# Reading a minibinder interface with a DUF3990 protein

The starting design is a 63-residue minibinder, made of three helices and a short strand, that sits against a DUF3990 domain-containing protein.

Target sequence: MEKQNLFTEEELAKVTDEAERKHLIECAQDKSKIDMKYMEIMSKYDLWEKGKRSRYFHATTHENAKKIMQDGVIRKGMDGGVYICKQPLEAARFVAIRGHETGTIFEVELEERKIVEAHDHNEAFFGCKAYMYMDDIPTAKIVKMSRYSTEQEDDKE

Starting design: GLTLKERLDAMMKDPENTDGNFTISKQDVRDALDLLDKAANKWGGEKRRETKAMIASVRKKLQ

Folding the sequences together gives this model.
């Protein structure tokens, strides 16, 4: 079996269709390949609510962070997911490039099986991979809240 | 300890009361704006124009 750590060998053995099993392995090795076929297979074999969770970061404005906490959820956007990054400053760049000198960074614990590599926005995120969580993120999955600010290094008087 | 809601409320009230603070330099923001500017050249119509206008506005703020 080709190397990957998204699915156990036991789970893959239960995916008796060879083409479906190969597709899951391919997606586990390269999250940019996750597509509607992956989603169908995951549902068919009841694989969604299992597997590894990892820490990711989502940054937003202070105003929107307040709304998120009032609503109890970070809602998916028009692209069908919530943008996340592996490092906090990678996430903060999304907010800073829109002119926000400060912002909120949520550290979230998320199911790896629901995370796809967001290649459609890669040119806006040069220097890092961007990911998308394929569902809303309930605030119960937030484990830490941090702040970023833009430093004025040239104004050290 | 404090619930998540209580921590967020405290953070909104006092910027120094967070689980952590991170700093992004003005140059890092300028570099990211340059990459976005280049990406926007590949977009059409209103999306390109609105993005270019935003970039110009943010660059002015970073001066």
């Amino acid at each position: 079996m080709e190397k990957q750590n998204l699915f156990t060998e036991e789970e893959l053995a239960k995916v008796t269709d060879e083409a479906e099993r190969k597709h899951l392995i391919e997606c586990a090795q390269d999250k940019s390949k996750i597509d509607m076929k992956y989603m169908e297979i995951m549902s068919k074999y009841d694989l969604w609510e299992k597997g590894k969770r990892s820490r990711y970061f989502h940054a937003t404005t202070h105003e929107n962070a307040k709304k998120i906490m009032q609503d109890g959820v970070i809602r998916k956007g028009m692209d069908g997911g919530v943008y996340i990054c592996k490092q906090p400053l990678e996430a903060a760049r999304f907010v800073a490039i829109r002119g926000h000198e400060t912002g909120t960074i949520f550290e979230v614990e998320l199911e790896e099986r629901k995370i796809v590599e967001a290649h459609d926005h890669n040119e806006a995120f040069f220097g890092c991979k961007a990911y998308m969580y394929m569902d809303d993120i309930p605030t119960a999955k937030i484990v830490k809240m941090s702040r970023y600010s833009t430093e004025q290094e040239d104004d050290k008087e | 300890g404090l619930t998540l809601k209580e921590r967020l409320d405290a953070m909104m009230k006092d910027p120094e009361n967070t689980d952590g603070n991170f700093t992004i330099s003005k140059q890092d923001v300028r570099d990211a704006l340059d990459l976005l500017d280049k990406a926007a050249n590949k977009w059409g119509g209103e999306k390109r124009r609105e993005t270019k206008a935003m970039i110009a506005s943010v660059r002015k703020k970073l001066q």

The binder's first helix lies across target M69 and M145. A loop and the strand then run alongside the target from M145 to E151, pairing backbone to backbone, while the other two helices rest around target I97 and R98.

Every structure and outcome here comes from prediction, and nothing has been measured. Each step mutates the running best, initially the starting design, and is compared with it.

## The strand, the loop and the second helix

Problem: What happens when F22L puts a smaller side chain on the binder's strand?

Solution: The prediction is about level, so the starting design stays. Leucine keeps the backbone hydrogen bonds and the packing against target P88 and L89, but no longer reaches I105, S146 or Y148. The ring's extra reach appears dispensable.

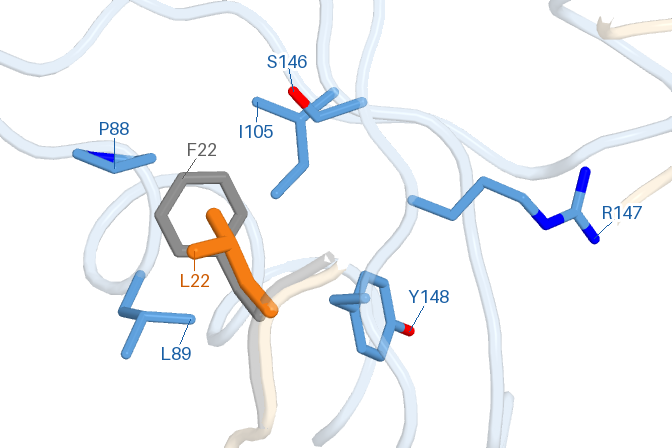
F22L near target P88, L89 and Y148, with the old side chain gray, the new one orange and target residues blue. Dashes in these pictures mark polar contacts in a single prediction; some don't hold up in repeat predictions, and the text doesn't count them.

Problem: Does K42N, which removes a charge from the second helix, matter?

Solution: It ranks about the same and is not kept. The lysine has no stable partner on the target, and asparagine only grazes target F125, suggesting a peripheral position.

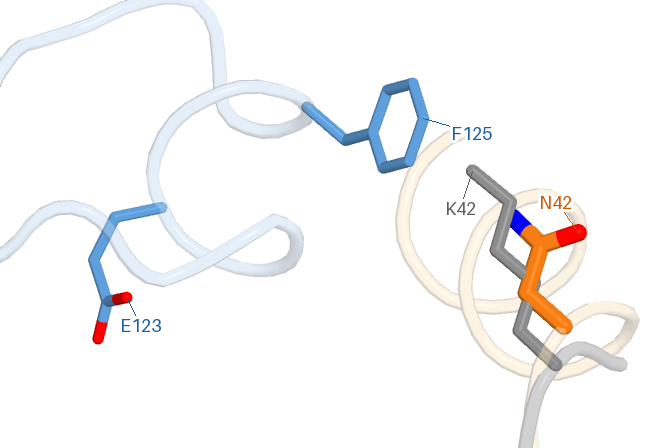
K42N with target E123 and F125.

Problem: How does T18A, in the loop before the strand, fare?

Solution: It is expected to enhance affinity and becomes the running best. Threonine only skims target M145, S146 and R147, whereas alanine settles against R147, and binder G20 gains a backbone hydrogen bond to target S146. Removing a branched side chain may let the loop sit more snugly.

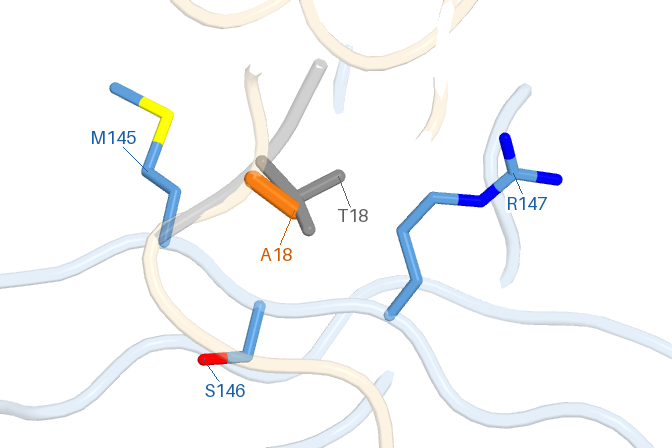
T18A beside target M145, S146 and R147.

Problem: What does the bulk of A32Y do on the second helix?

Solution: The modelled interaction is essentially unchanged, and alanine stays. Where alanine brushes target I97 and F125, tyrosine lies against target R93 and hydrogen-bonds to it. Binder I24 loses its own contact with that arginine, so gain and loss may cancel.

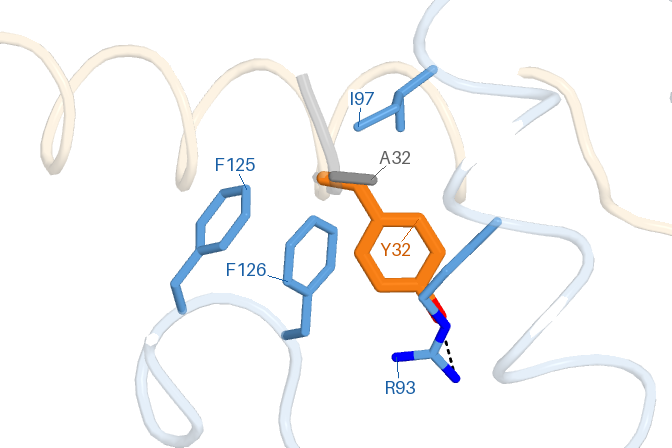
A32Y among target R93, I97, F125 and F126.

Problem: How does the strand respond to I24P?

Solution: The variant comes out behind in the prediction and is dropped. Isoleucine makes backbone hydrogen bonds with target S149 and E151. Proline finds packing against target L89, Y148 and T150, but it has no backbone NH to donate, and the S149 bond disappears. Interrupted strand pairing is the likely cost.

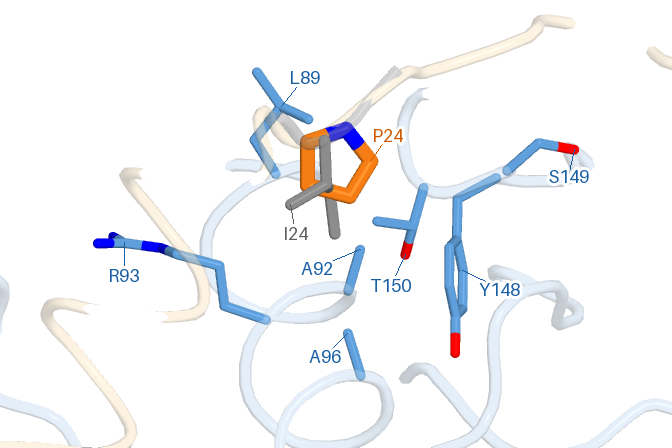
I24P near target L89, Y148, S149 and T150.

## The helical faces

Problem: What follows from M54V on the third helix?

Solution: The rank hardly moves, so methionine remains. It rests against target R98, while the shorter valine only just reaches I97 and R98. That packing seems to contribute little.

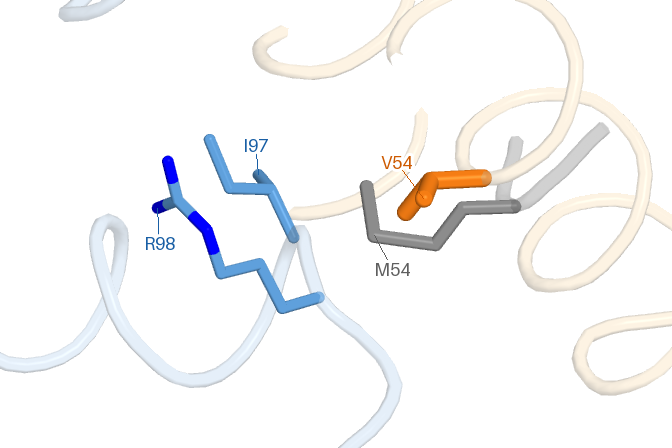
M54V beside target I97 and R98.

Problem: What do R30N and A32L do together on the second helix?

Solution: They make a poorer predicted binder and are set aside. Leucine adds packing against target R93, I97 and F126, but asparagine gives up the arginine's salt bridge to target E153. The lost charge pair may outweigh the new packing, although neither mutation is tested alone.

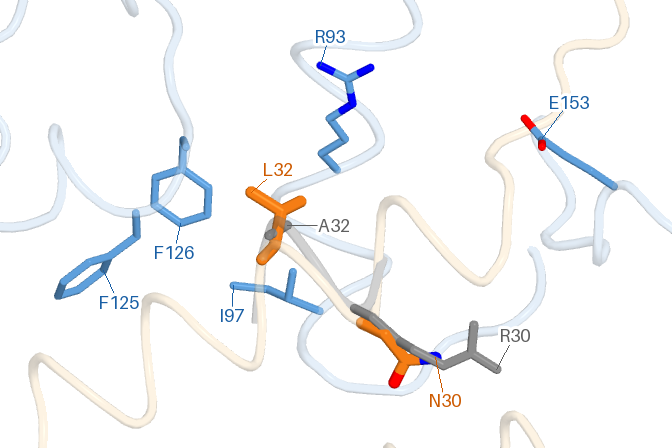
A32L and R30N with target R93, I97, F126 and E153.

Problem: How do R7Y on the first helix and Q27H on the second compare with the running best?

Solution: The pair ranks far lower and is discarded. Binder R7 lies against target M145, and binder Q27 lightly meets target E153; neither replacement holds a lasting contact. Binder L4 also loses target T139 and M145. This suggests an unseated first helix, though the blame cannot be divided between the mutations.

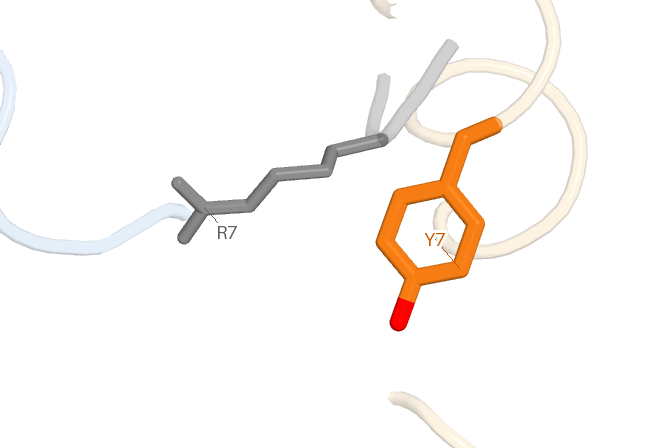
R7Y, with the old binder laid onto the new pose and no target residue close enough to draw.

## The strand and its neighbours

Problem: What is the effect of trimming the strand's isoleucine with I24V?

Solution: Predicted affinity holds about steady, and isoleucine stays. Valine loses contact with target R93 but retains Y148 and the backbone bonds to S149 and E151. Like isoleucine, it branches close to the backbone, a shape that suits strands.

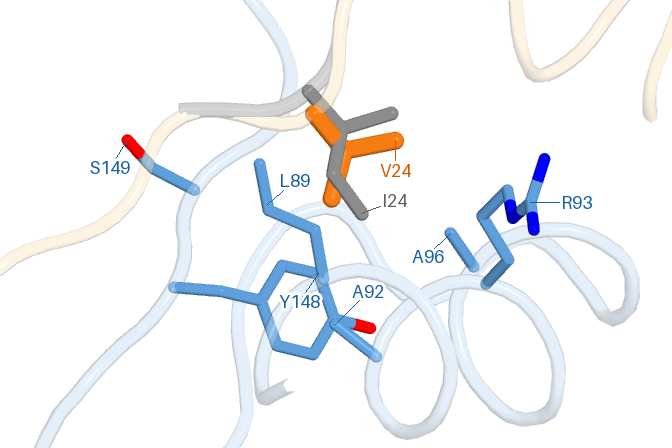
I24V near target R93, Y148 and S149.

Problem: Where do N21D on the strand and S25N just beyond it leave the design?

Solution: The modelled interaction gets weaker, so neither is kept. Aspartate turns a glancing contact with target R147 into a salt bridge, but binder M11 loses its backbone hydrogen bond to that arginine and binder A18 loses its packing there. S25N also removes light contacts with target E151 and E153. The new charge pair may come at its neighbours' expense.

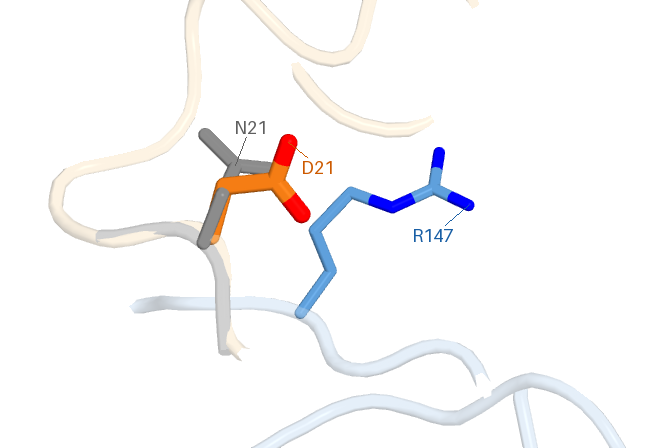
N21D beside target R147.

Problem: What comes of L4K on the first helix with D19S in the loop?

Solution: The pair is expected to reduce affinity sharply and is rejected. Leucine sits among target M69, T139 and M145, a largely nonpolar patch where lysine finds no hold. Serine keeps the backbone pairing with target M145 but loses aspartate's additional hydrogen bond there and its packing against K144 and M145. Either loss could drive the result.

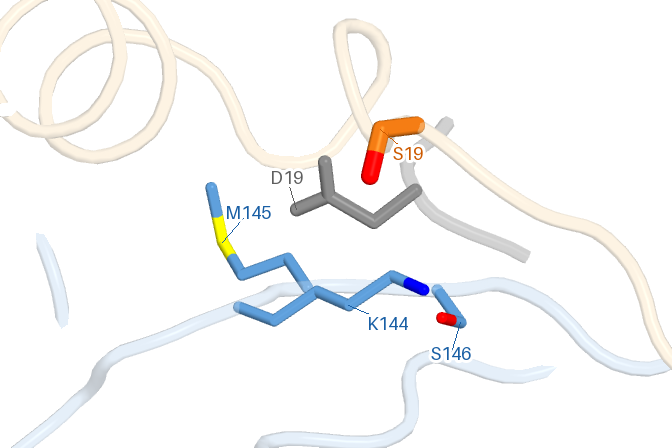
D19S with target K144, M145 and S146.

Problem: How does the second helix take K26G with L33F?

Solution: This variant ranks lower and goes no further. Glycine trades lysine's contact with target Q152 for a backbone bond to E151, while phenylalanine meets target I97 as leucine does. Glycine might loosen the helix, but the contacts offer no clear explanation.

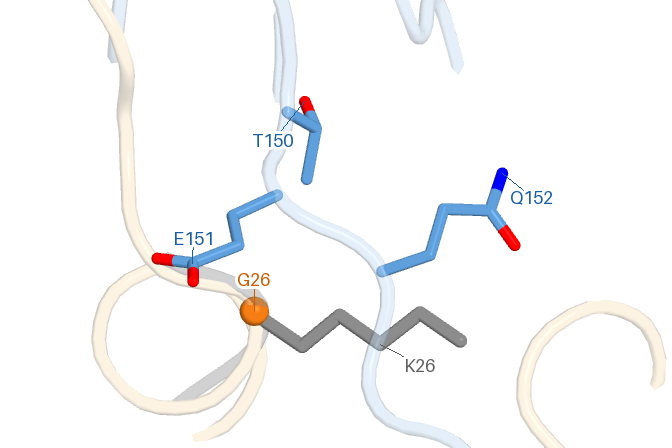
K26G near target T150, E151 and Q152.

Problem: What happens with R7M on the first helix and D19K in the loop?

Solution: The design falls far behind in the prediction, and both are dropped. Methionine only grazes target M145, and lysine loses all of aspartate's contacts with K144 and M145, hydrogen bonds included. A positive charge may be unwelcome beside target K144, though its effect is not isolated here.

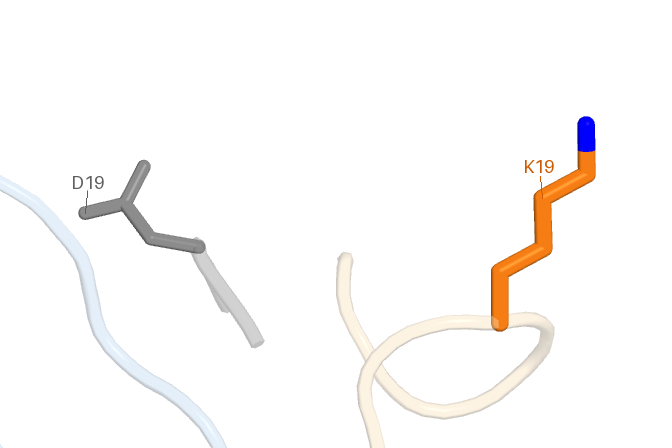
D19K, with the old binder overlaid on the new pose and no target residue near enough to show.

## The outer helices and the strand

Problem: What does V58T, swapping a methyl for a hydroxyl, do on the third helix?

Solution: The modelled interaction gets stronger, and V58T joins T18A in the running best. Valine simply rests against target R98 and G99. Threonine packs against target I97 and G99 and hydrogen-bonds to the backbone of both. It probably helps by satisfying exposed polar groups without adding bulk.

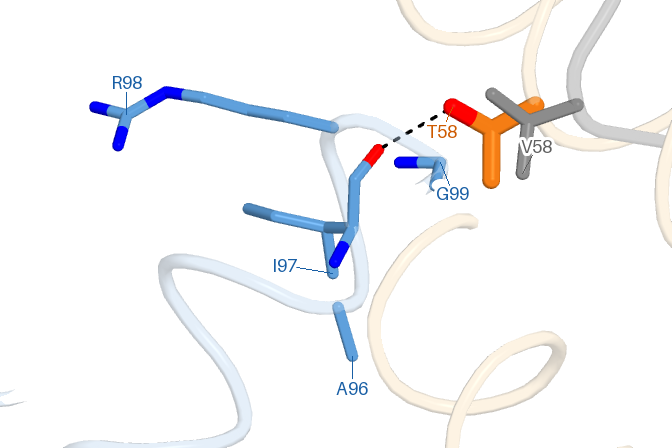
V58T beside target I97, R98 and G99.

Problem: How do G20S and I24R play out on the strand?

Solution: They are expected to reduce affinity and are not carried forward. Serine preserves glycine's hydrogen bonds. Arginine also keeps the strand paired and adds a bond to the backbone of target L89, but it brings a positive charge close to target R93. Repulsion is plausible, although a cost from serine cannot be excluded.

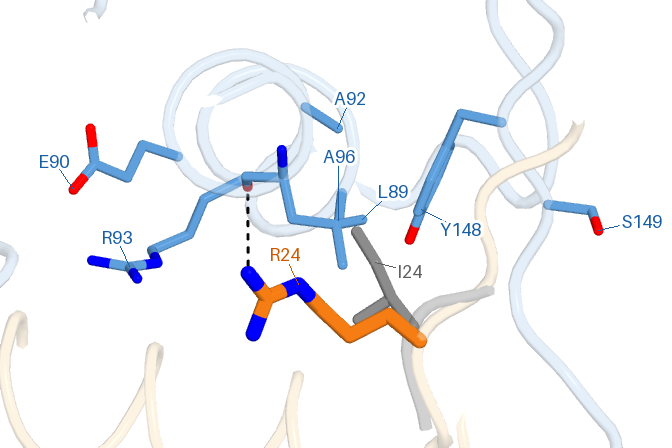
I24R among target L89, R93 and Y148.

Problem: What results from L8F on the first helix with K61G on the third?

Solution: The pair comes out ahead in the prediction, and both enter the running best. Phenylalanine keeps leucine's contacts with target A65, K66, M69 and M145 and also reaches F106. Glycine gives up lysine's contact with target G99 and only skims E101. Fuller hydrophobic packing is an appealing explanation, but the credit belongs to the pair.

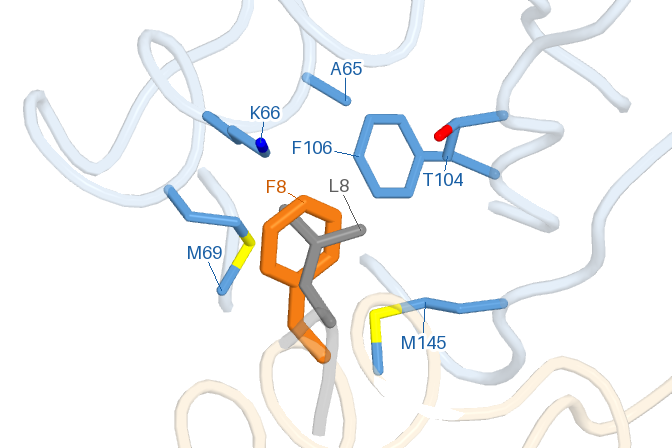
L8F surrounded by target A65, K66, M69, F106 and M145.

Problem: What do N21H and I24T change on the strand?

Solution: The result is a comparable predicted binder, so the running best stands. Histidine, like asparagine, merely brushes target R147. Threonine exchanges packing against target L89, A92 and Y148 for T150 while keeping the backbone bonds, suggesting that pairing matters more here than the exact packing partners.

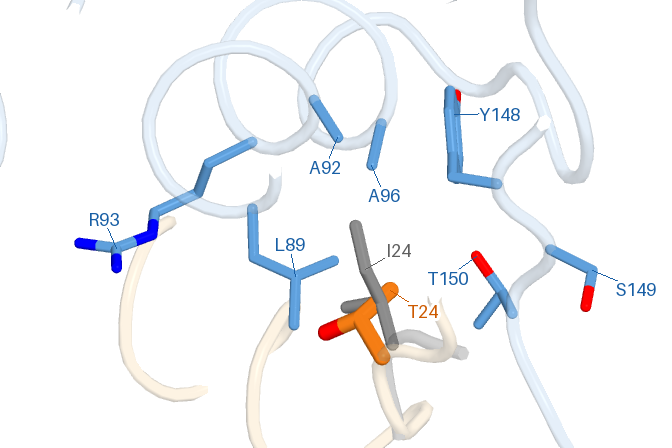
I24T near target L89, A92, Y148 and T150.

## The whole interface

The best design overall carries L8F, T18A, V58T and K61G, and it ranks far higher than the start in the prediction.

Final design: GLTLKERFDAMMKDPENADGNFTISKQDVRDALDLLDKAANKWGGEKRRETKAMIASTRKGLQ

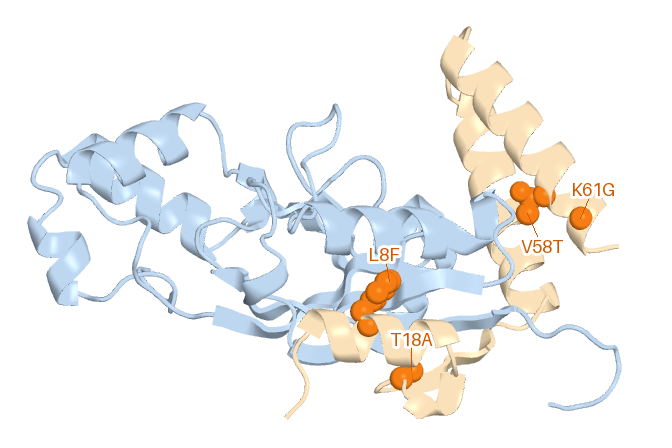
The final complex, with the target pale blue, the binder pale orange and side chains that differ from the start as orange spheres.

On the first helix, the predictions favor a hydrophobic face over target M69 and M145, with leucine at binder position 4 and phenylalanine at 8, the latter tested only alongside K61G. They also favor keeping binder R7 and D19 against target M145. Every large setback changes at least one of those two residues, always within a double mutation, and lysine at binder position 4 or 19 appears only among those setbacks.

Along the loop and strand, the predictions favor a small alanine at binder position 18 and unbroken backbone pairing with target M145, R147, S149 and E151. Binder position 22 accepts phenylalanine or leucine. Position 24 accepts the branched isoleucine, valine or threonine, while proline and probably arginine are best avoided.

On the remaining helices, the predictions favor threonine at binder position 58, where a small hydroxyl-bearing side chain can bond to the backbone of target I97 and G99. More tentatively, they favor retaining binder R30 and K26. Added bulk at binder position 32 shows no predicted benefit, a reminder to weigh each new contact against whatever it displaces.